A nanobody against citrate lyase holo-[acyl-carrier protein] synthase

The target was citrate lyase holo-[acyl-carrier protein] synthase from Fretibacterium sp. OH1220_COT-178, possibly a single domain of it. The site comprised two helical stretches and their adjoining loops.

Target sequence: MALHIGPDEVGGDVGTQGLRRHPFRFSRNVPMANTMREILEAREARWLRRLELSRRGTVLTVTLNVPGPDKTAPHWVNAHRRLCAILECGLRPFGLRYRERNVAADGAEAHFVLGTDALKAKEIAVRFEEEHPAGRLVDADVMDASGRPVGRDVLGLPPRRCLCCGRPARDCAVLRAHPLEEVLARAEAILDVVWEGAGGGERRDG

Starting nanobody: EVQLVESGGGLVQAGGSLRLSCVASGIIVSRHLMAWYRQPPGNERDWVATIFGSTIGYADSVKGRFTVSRDNAKNTLYLQMNSLEPEDTATYYCWDAFKDIWGQGTLVTVSS

In silico complex, binder last:
């Protein structure tokens, strides 16, 4: 069916357990404070992993901007896998050296180590975010081989836009300009395009 | 409806050249991640080249001999194949990664 040359080799879609002390992602009875703490711990682990991998080259890290605390629902994790497979094809010209994918409390994440410089990696990352119909949900972060993040500003580009209104996304997040359910509904509608042309019926949730 | 239609295949002697075309409808080729693949007889499809925006890359086996280009006005992707070898014999496919849509393929036969 799919002819991507980069099939998953290791562990695939079943990342390591991101849970440290209790399995809150399979139970929604956990208080909000515990869920936020685990999300923040996962983000710290992600940062440390990016630093470790940067010793091997430019690192492109891909996550989805999932609104709210439920970062690991299957349709988000499966969409992440599919979007990463597509992006990996576009990374082949850049000397893809290594890839891994993991699911933790802050959702699915993928890391790609590339042989090209960080500016070129960022150009591809931004083009994917802007041109793929679900790209607005994609956060494709670049870290150079010295461990320094490379942002959109290095390319002279404006900040990411809000899912709901088109203002800079940071401004809407800081002001809490939209209720969570509105942001989530918009994100879910955008996510549905991931499954256009996929052919199968159950890939979103399977 | 998204369609990709390849053409330009045929029989050519080793050392010769061919230019393949992939005419797209239902998508804008310059905005999509597009690729060429080939399937040699009795084998699986192999990646040949990728084009996404200004980024173009080639498999090692064709680098220096094959060139990808596009004509945005005609919404068409091209594969210029030079210095063809018998090992280049295959059905060549154009692929839109964003939609996961393949063309029907065009056969290239390189005779020694």
């Amino acid at each position: 069916m799919a002819l991507h040359i980069g099939p998953d080799e290791v562990g695939g879609d079943v990342g390591t357990q991101g849970l440290r002390r209790h399995p809150f992602r399979f139970s929604r009875n956990v208080p909000m404070a515990n869920t936020m703490r685990e999300i923040l711990e996962a983000r710290e682990a992600r940062w440390l992993r990016r630093l470790e991998l940067s010793r091997r080259g430019t690192v492109l890290t891909v996550t989805l901007n999932v609104p709210g605390p439920d970062k690991t629902a299957p349709h988000w994790v499966n969409a992440h896998r599919r979007l990463c497979a597509i992006l990996e094809c576009g990374l082949r010209p850049f000397g893809l050296r290594y890839r891994e994918r993991n699911v933790a409390a802050d959702g699915a994440e993928a890391h790609f180590v590339l042989g090209t410089d960080a500016l070129k990696a960022k150009e591809i990352a931004v083009r994917f975010e802007e041109e793929h119909p679900a790209g607005r949900l994609v956060d494709a972060d670049v870290m150079d081989a010295s461990g320094r993040p490379v942002g959109r500003d290095v390319l002279g580009l404006p900040p990411r836009r809000c899912l709901c209104c088109g203002r800079p996304a940071r401004d809407c997040a800081v002001l809490r300009a939209h209720p969570l359910e509105e942001v989530l509904a918009r994100a879910e509608a955008i996510l549905d395009v991931v499954w256009e042309g996929a052919g199968g019926g159950e890939r979103r949730d399977g | 409806e998204v369609q990709l239609v390849e053409s330009g295949g045929g029989l050519v002697q080793a050392g010769g050249s061919l230019r393949l075309s992939c005419v797209a409808s239902g998508i804008i080729v310059s905005r999509h991640l597009m690729a060429w693949y080939r399937q040699p007889p009795g084998n699986e499809r192999d990646w040949v080249a990728t084009i996404f925006g200004s980024t173009i890359g080639y498999a090692d086996s064709v680098k220096g001999r094959f060139t990808v280009s596009r004509d945005n006005a005609k919404n068409t992707l091209y594969l210029q194949m030079n210095s063809l070898e018998p090992e280049d014999t295959a059905t060549y496919y154009c692929w839109d990664a964003f939609k996961d849509i393949w063309g029907q393929g065009t056969l290239v036969t390189v005779s020694s």

All structures and binding effects were predicted by computer, not measured. Numbering is sequential along each chain rather than by an antibody scheme. Every mutation was made in the nanobody, on the current lead, meaning the best design so far.

Round 1 put isoleucine in place of Leu33 (CDR1), which lay against target Gly90, and arginine in place of Lys99 (CDR3), which grazed target Glu196 and Gly197. The double mutant showed a predicted gain in affinity and became the current lead. In a shifted pose, Ile33 stayed on Gly90, Arg99 met target Pro133, and nanobody Arg31 gained a salt bridge to target Glu131. This round alone could not apportion the credit.

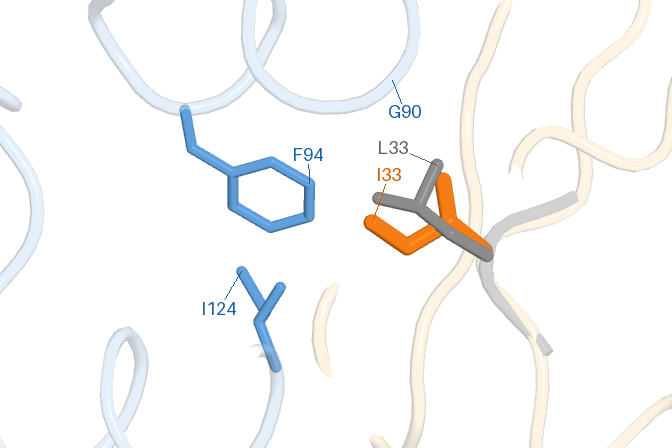
Isoleucine in place of Leu33 near target Gly90, Phe94 and Ile124, with poses overlaid, the old side chain gray, the new orange and the target blue. The close-ups each come from a single predicted structure, whose polar contacts are dashed; a bond that most other predictions lack is treated as absent in the text.

Round 2 put leucine in place of both Ile33, on target Gly90, and Ile56 (CDR2), which had no lasting contact. For predicted binding, the pair was harmful. Leu33 still met Gly90, Leu56 stayed free, and nanobody Arg99 gained a hydrogen bond to the backbone of target Glu131, so the contacts did not explain the loss.

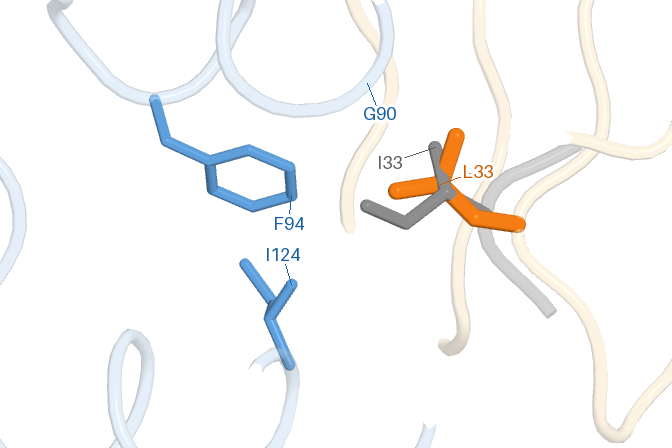
Leucine in place of Ile33 near target Gly90, Phe94 and Ile124.

Round 3 tried asparagine in place of Asp100 (CDR3), which rested on target Ile86. The computed verdict was a loss. Asn100 left Ile86 and only brushed target Arg82 and Gly197. The side chains are similar in shape, so the charge may have helped position the loop.

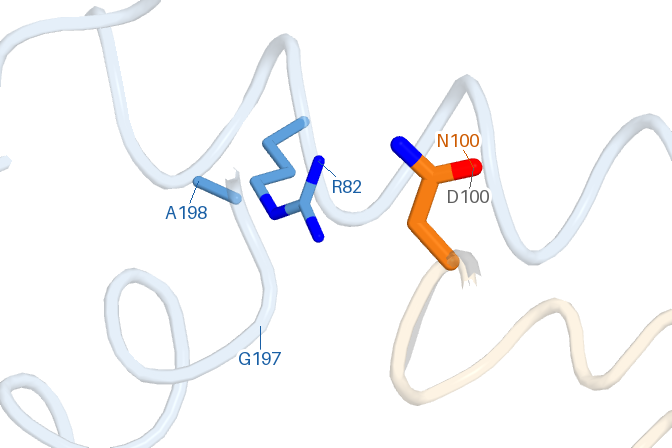
Asparagine in place of Asp100, poses overlaid, with target Arg82, Gly197 and Ala198.

Round 4 put tyrosine in place of His32 (CDR1), which leaned on target Glu131. Recognition was predicted to deteriorate sharply. No reliable binding mode emerged; perhaps the larger ring could not fit beside the glutamate.

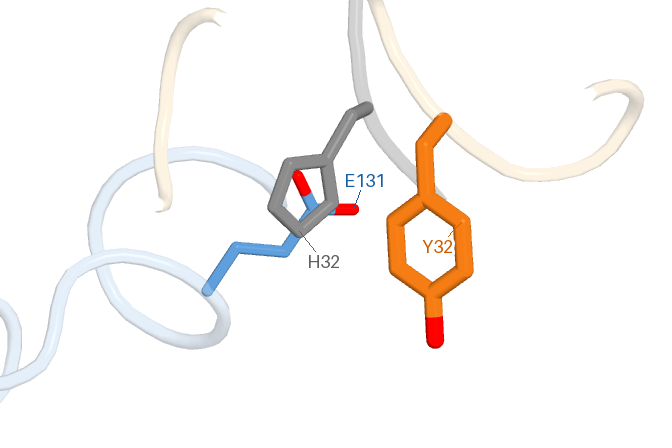
Tyrosine in place of His32, with target Glu131.

Round 5 tried threonine in place of Arg31 (CDR1), which formed a salt bridge with target Glu131 but sat near the like charge of target Arg127. The variant lost to the current lead on predicted affinity. Thr31 only skimmed Arg127, and nanobody Trp47 came off target Pro93. The salt bridge apparently outweighed any repulsion.

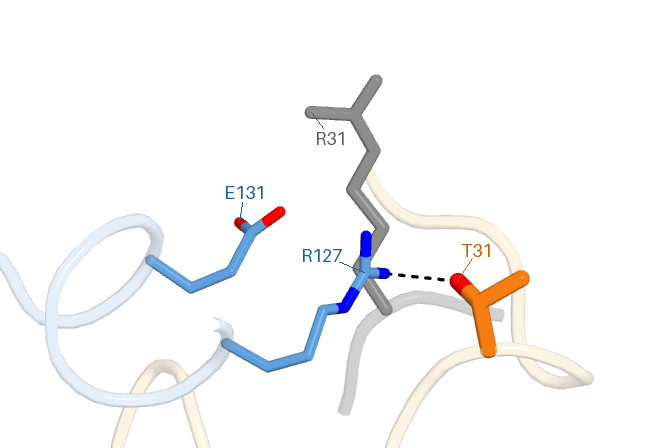
Threonine in place of Arg31, with target Arg127 and Glu131.

Round 6 put leucine in place of Phe98 (CDR3), whose ring lay against target Arg127 and Phe128. Binding was computed to be much weaker. The complex could not be modelled with confidence, suggesting that hydrophobicity alone could not replace a flat ring suited to arginine and aromatic neighbours.

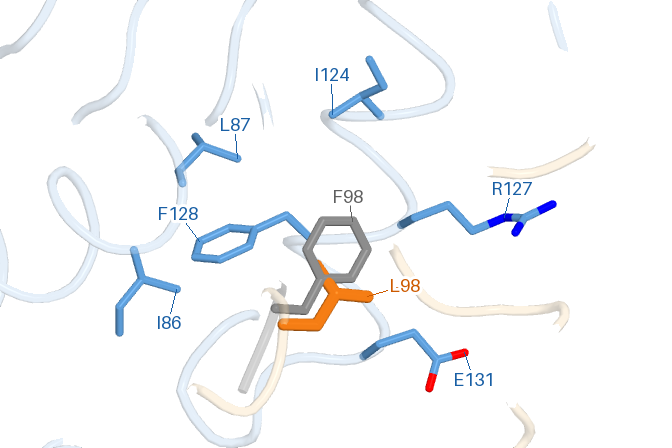
Leucine in place of Phe98, with target Ile124, Arg127 and Phe128.

Round 7 tried tyrosine in place of Phe98, at the same Arg127 and Phe128 contact. This binder showed a predicted loss of affinity, though milder than with leucine. Tyr98 moved onto target Ile86, His132 and Pro133, its backbone hydrogen bonding to target Arg82. The original seat probably could not accommodate the hydroxyl.

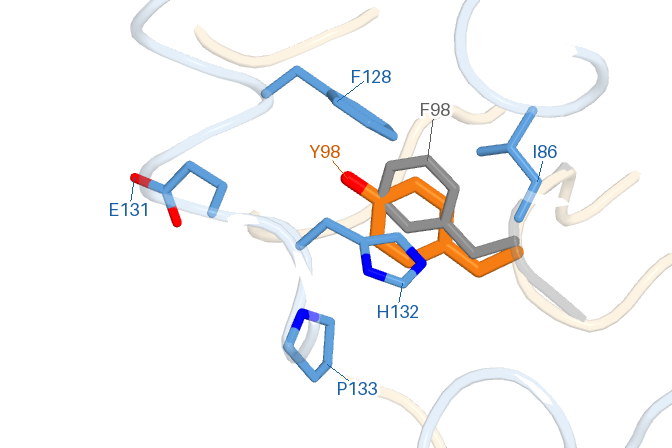
Tyrosine in place of Phe98, poses overlaid, with target Ile86, His132 and Pro133.

Round 8 put isoleucine in place of Arg99, which touched target Pro133. For predicted binding this was essentially inconsequential, and the current lead stayed. Ile99 rested on target His132, and nanobody Phe98 added target Ile124. Positive charge seemed dispensable here.

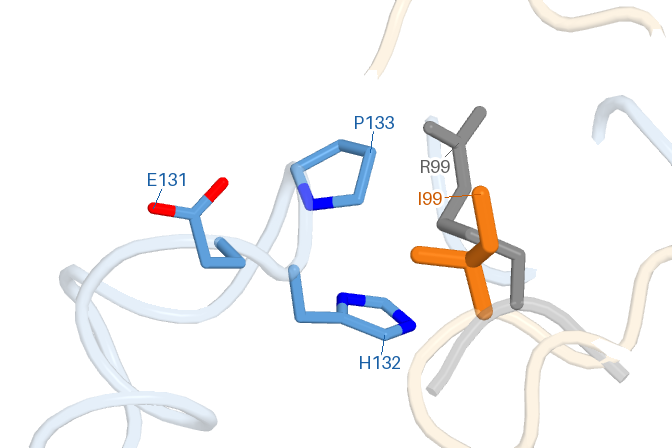
Isoleucine in place of Arg99, with target Glu131, His132 and Pro133.

Round 9 combined leucine in place of Ile33, on target Gly90, with asparagine in place of Asp100, on target Ile86. The predicted verdict was a loss. The pose moved, bringing Leu33 against target Ile86, Cys89 and Gly90, and Asn100 against target Gly6 and Pro7. Asn100 had been unfavorable alone, so leucine's share was unclear.

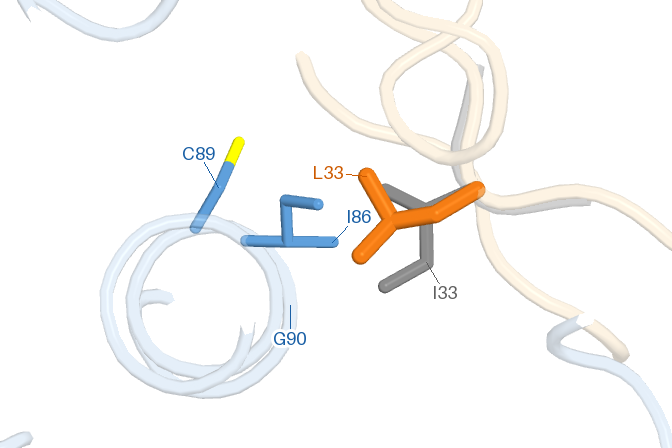
Leucine in place of Ile33, poses overlaid, with target Ile86, Cys89 and Gly90.

Round 10 put lysine in place of Arg99, the residue on target Pro133. Recognition was expected to continue about unaltered, and arginine was retained. Lys99 only skirted target Arg82, Gly197 and Ala198, and nanobody Trp47 left target Pro93. This variant differed from the start only by Ile33, which therefore probably supplied the first round's gain.

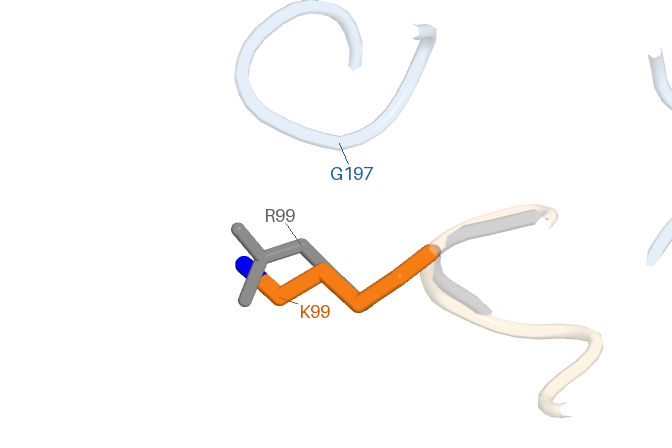
Lysine in place of Arg99, poses overlaid, with target Gly197.

Round 11 paired tyrosine in place of Phe52 (CDR2), which covered target Phe94, Glu123, Ile124 and Arg127, with methionine in place of Phe98, on target Arg127 and Phe128. The variant lost on predicted affinity. In an altered pose, Tyr52 hydrogen bonded to the Phe128 backbone but gave up Phe94 and Glu123. Met98 lay on target Phe128, Glu131 and His132, and nanobody Trp47 lost target Pro93. The new bond apparently did not repay the disturbed packing.

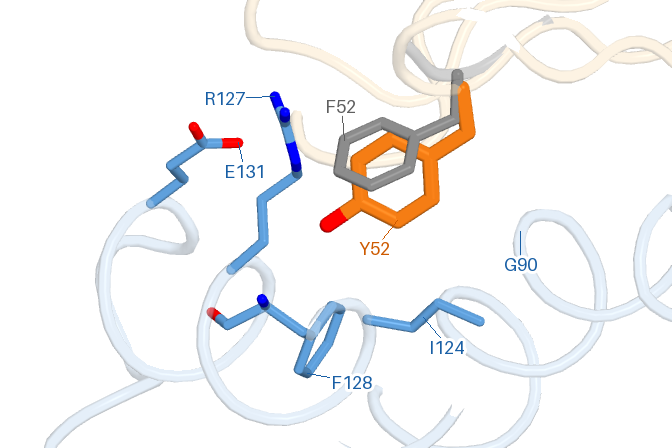
Tyrosine in place of Phe52, poses overlaid, with target Ile124, Arg127 and Phe128.

Round 12 tried valine in place of Ile33, over target Gly90. Far weaker binding was computed, and no dependable pose was found. Glycine has no side chain, so close packing relies on its partner's shape; valine shares isoleucine's branching but may have been too short.

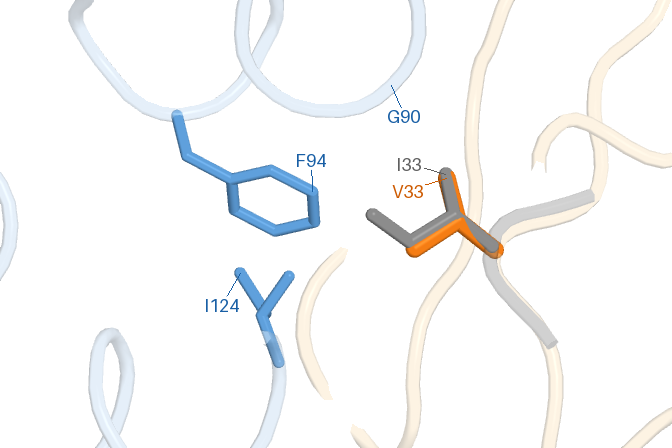
Valine in place of Ile33, with target Gly90, Phe94 and Ile124.

Round 13 put leucine in place of Ile33, on target Gly90, and isoleucine in place of Phe52, on target Phe94, Glu123, Ile124 and Arg127. The binder showed a large predicted loss of affinity. The pose shifted, with Leu33 keeping Gly90 and Ile52 keeping its partners except Glu123. Losing the broad ring may have mattered, but its effect was not isolated.

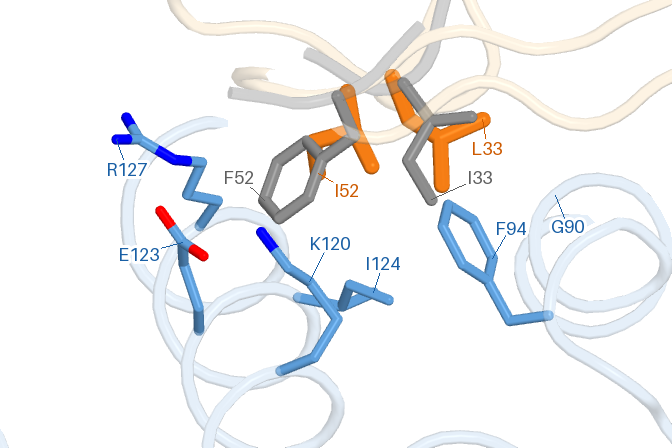
Isoleucine in place of Phe52 and leucine in place of Ile33, with target Gly90, Phe94, Ile124 and Arg127.

Round 14 combined tyrosine in place of His32, on target Glu131, with valine in place of Phe98, on target Arg127 and Phe128. The pair was very harmful to predicted binding and left the docking uncertain. Tyr32 had done as much alone, so valine could not be judged separately.

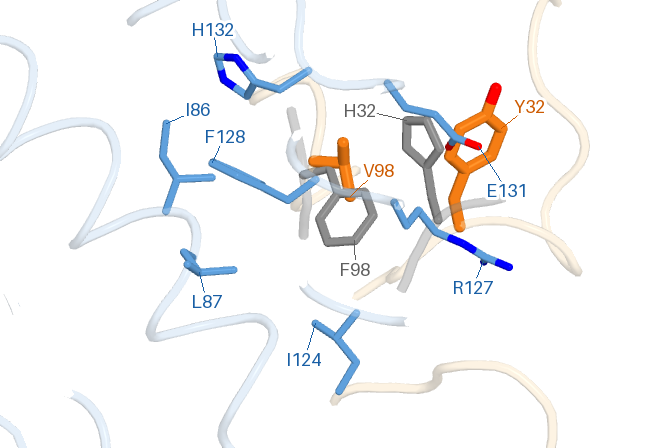
Valine in place of Phe98 and tyrosine in place of His32, with target Arg127, Phe128 and Glu131.

Round 15 tried arginine in place of Phe98, against target Arg127 and Phe128. The computed verdict was a heavy loss, with no trustworthy pose. Beyond removing the ring, the mutation presumably brought positive charge up against Arg127.

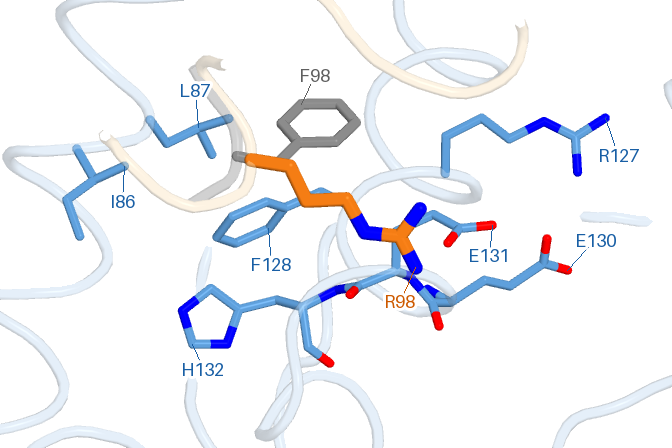
Arginine in place of Phe98, laid onto the earlier pose, with target Arg127, Phe128 and Glu131.

Round 16 put aspartate in place of Ile28 (CDR1), which had no persistent target contact. Recognition was predicted to improve, and this became the current lead. Asp28 made no lasting contact either, but nanobody Arg31 gained a salt bridge to target Glu130 and packing against target Arg127, while nanobody Phe98 added target Ile124. The effect was probably indirect, perhaps through the conformation of CDR1.

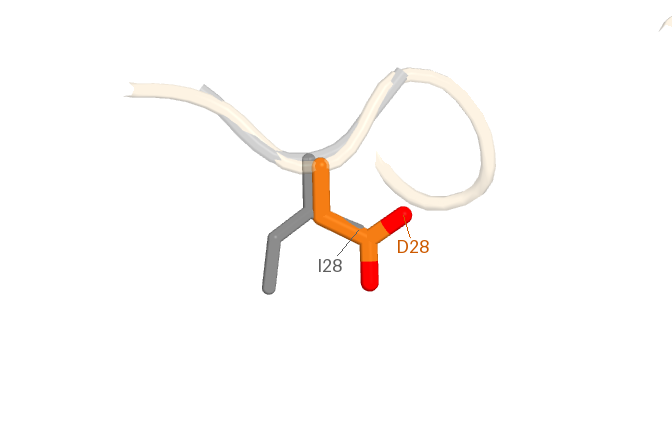
Aspartate in place of Ile28, with no target residue close enough to draw.

Round 17 revisited leucine in place of Phe98, which now touched target Ile124, Arg127 and Phe128. The variant lost heavily on predicted affinity and again could not be placed reliably. The apparent need for the ring persisted with Asp28 present.

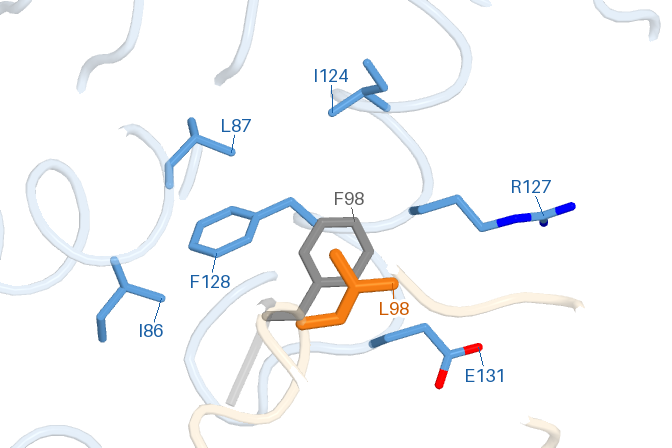
Leucine in place of Phe98, with target Ile124, Arg127 and Phe128.

Round 18 put lysine in place of Gly57 (CDR2), which made no stable target contact. Much tighter binding was computed, and the mutation was kept. Lys57 lay against target Pro93, with no salt bridge evident. Its long aliphatic stem likely covered surface that glycine could not reach, and replacing glycine may also have stiffened the backbone.

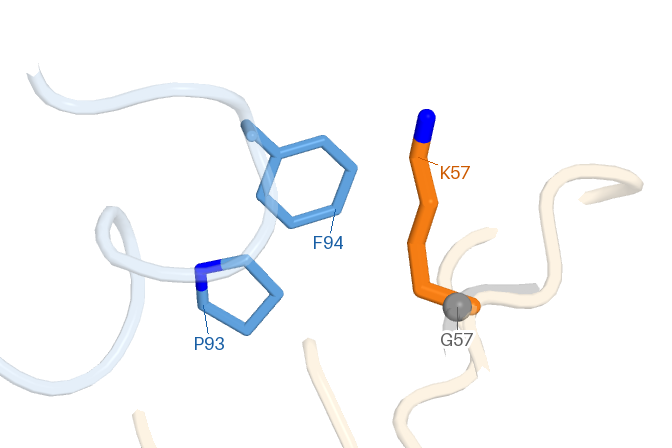
Lysine in place of Gly57, with target Pro93 and Phe94.

That design was the best overall. Carrying Asp28, Ile33, Lys57 and Arg99, it had a confidently modelled interface and far better predicted binding than the start.

Final nanobody: EVQLVESGGGLVQAGGSLRLSCVASGIDVSRHIMAWYRQPPGNERDWVATIFGSTIKYADSVKGRFTVSRDNAKNTLYLQMNSLEPEDTATYYCWDAFRDIWGQGTLVTVSS

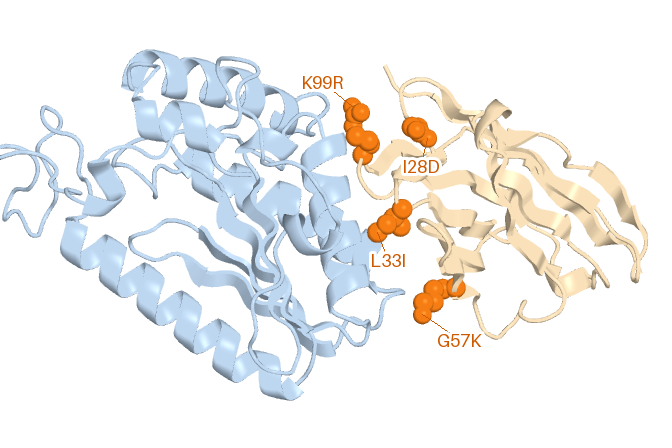
The final complex, with the target pale blue, the nanobody pale orange and side chains differing from the start as orange spheres.

For this target, the predictions favored a closely fitted hydrophobic centre. That meant nanobody Ile33 over target Gly90, Phe94 and Ile124, and nanobody Phe98 against target Ile124, Arg127 and Phe128. Nanobody Phe52 lay alongside and also seemed worth keeping, though it was never mutated alone. At the edges, they favored nanobody Arg31 and His32 facing target Glu131, Arg31 also reaching target Glu130, and nanobody Lys57 on target Pro93 and Asp100 on target Ile86. Aspartate helped at nanobody position 28 without steady contact, while position 99 tolerated arginine, lysine or isoleucine.

The predictions argued against shortening nanobody Ile33, enlarging His32, removing the charge of Arg31 or Asp100, and replacing Phe98, even with tyrosine. Nanobody Trp47, Thr50, Thr55 and Trp95 also contacted the target in the final model, but their preferences went untested.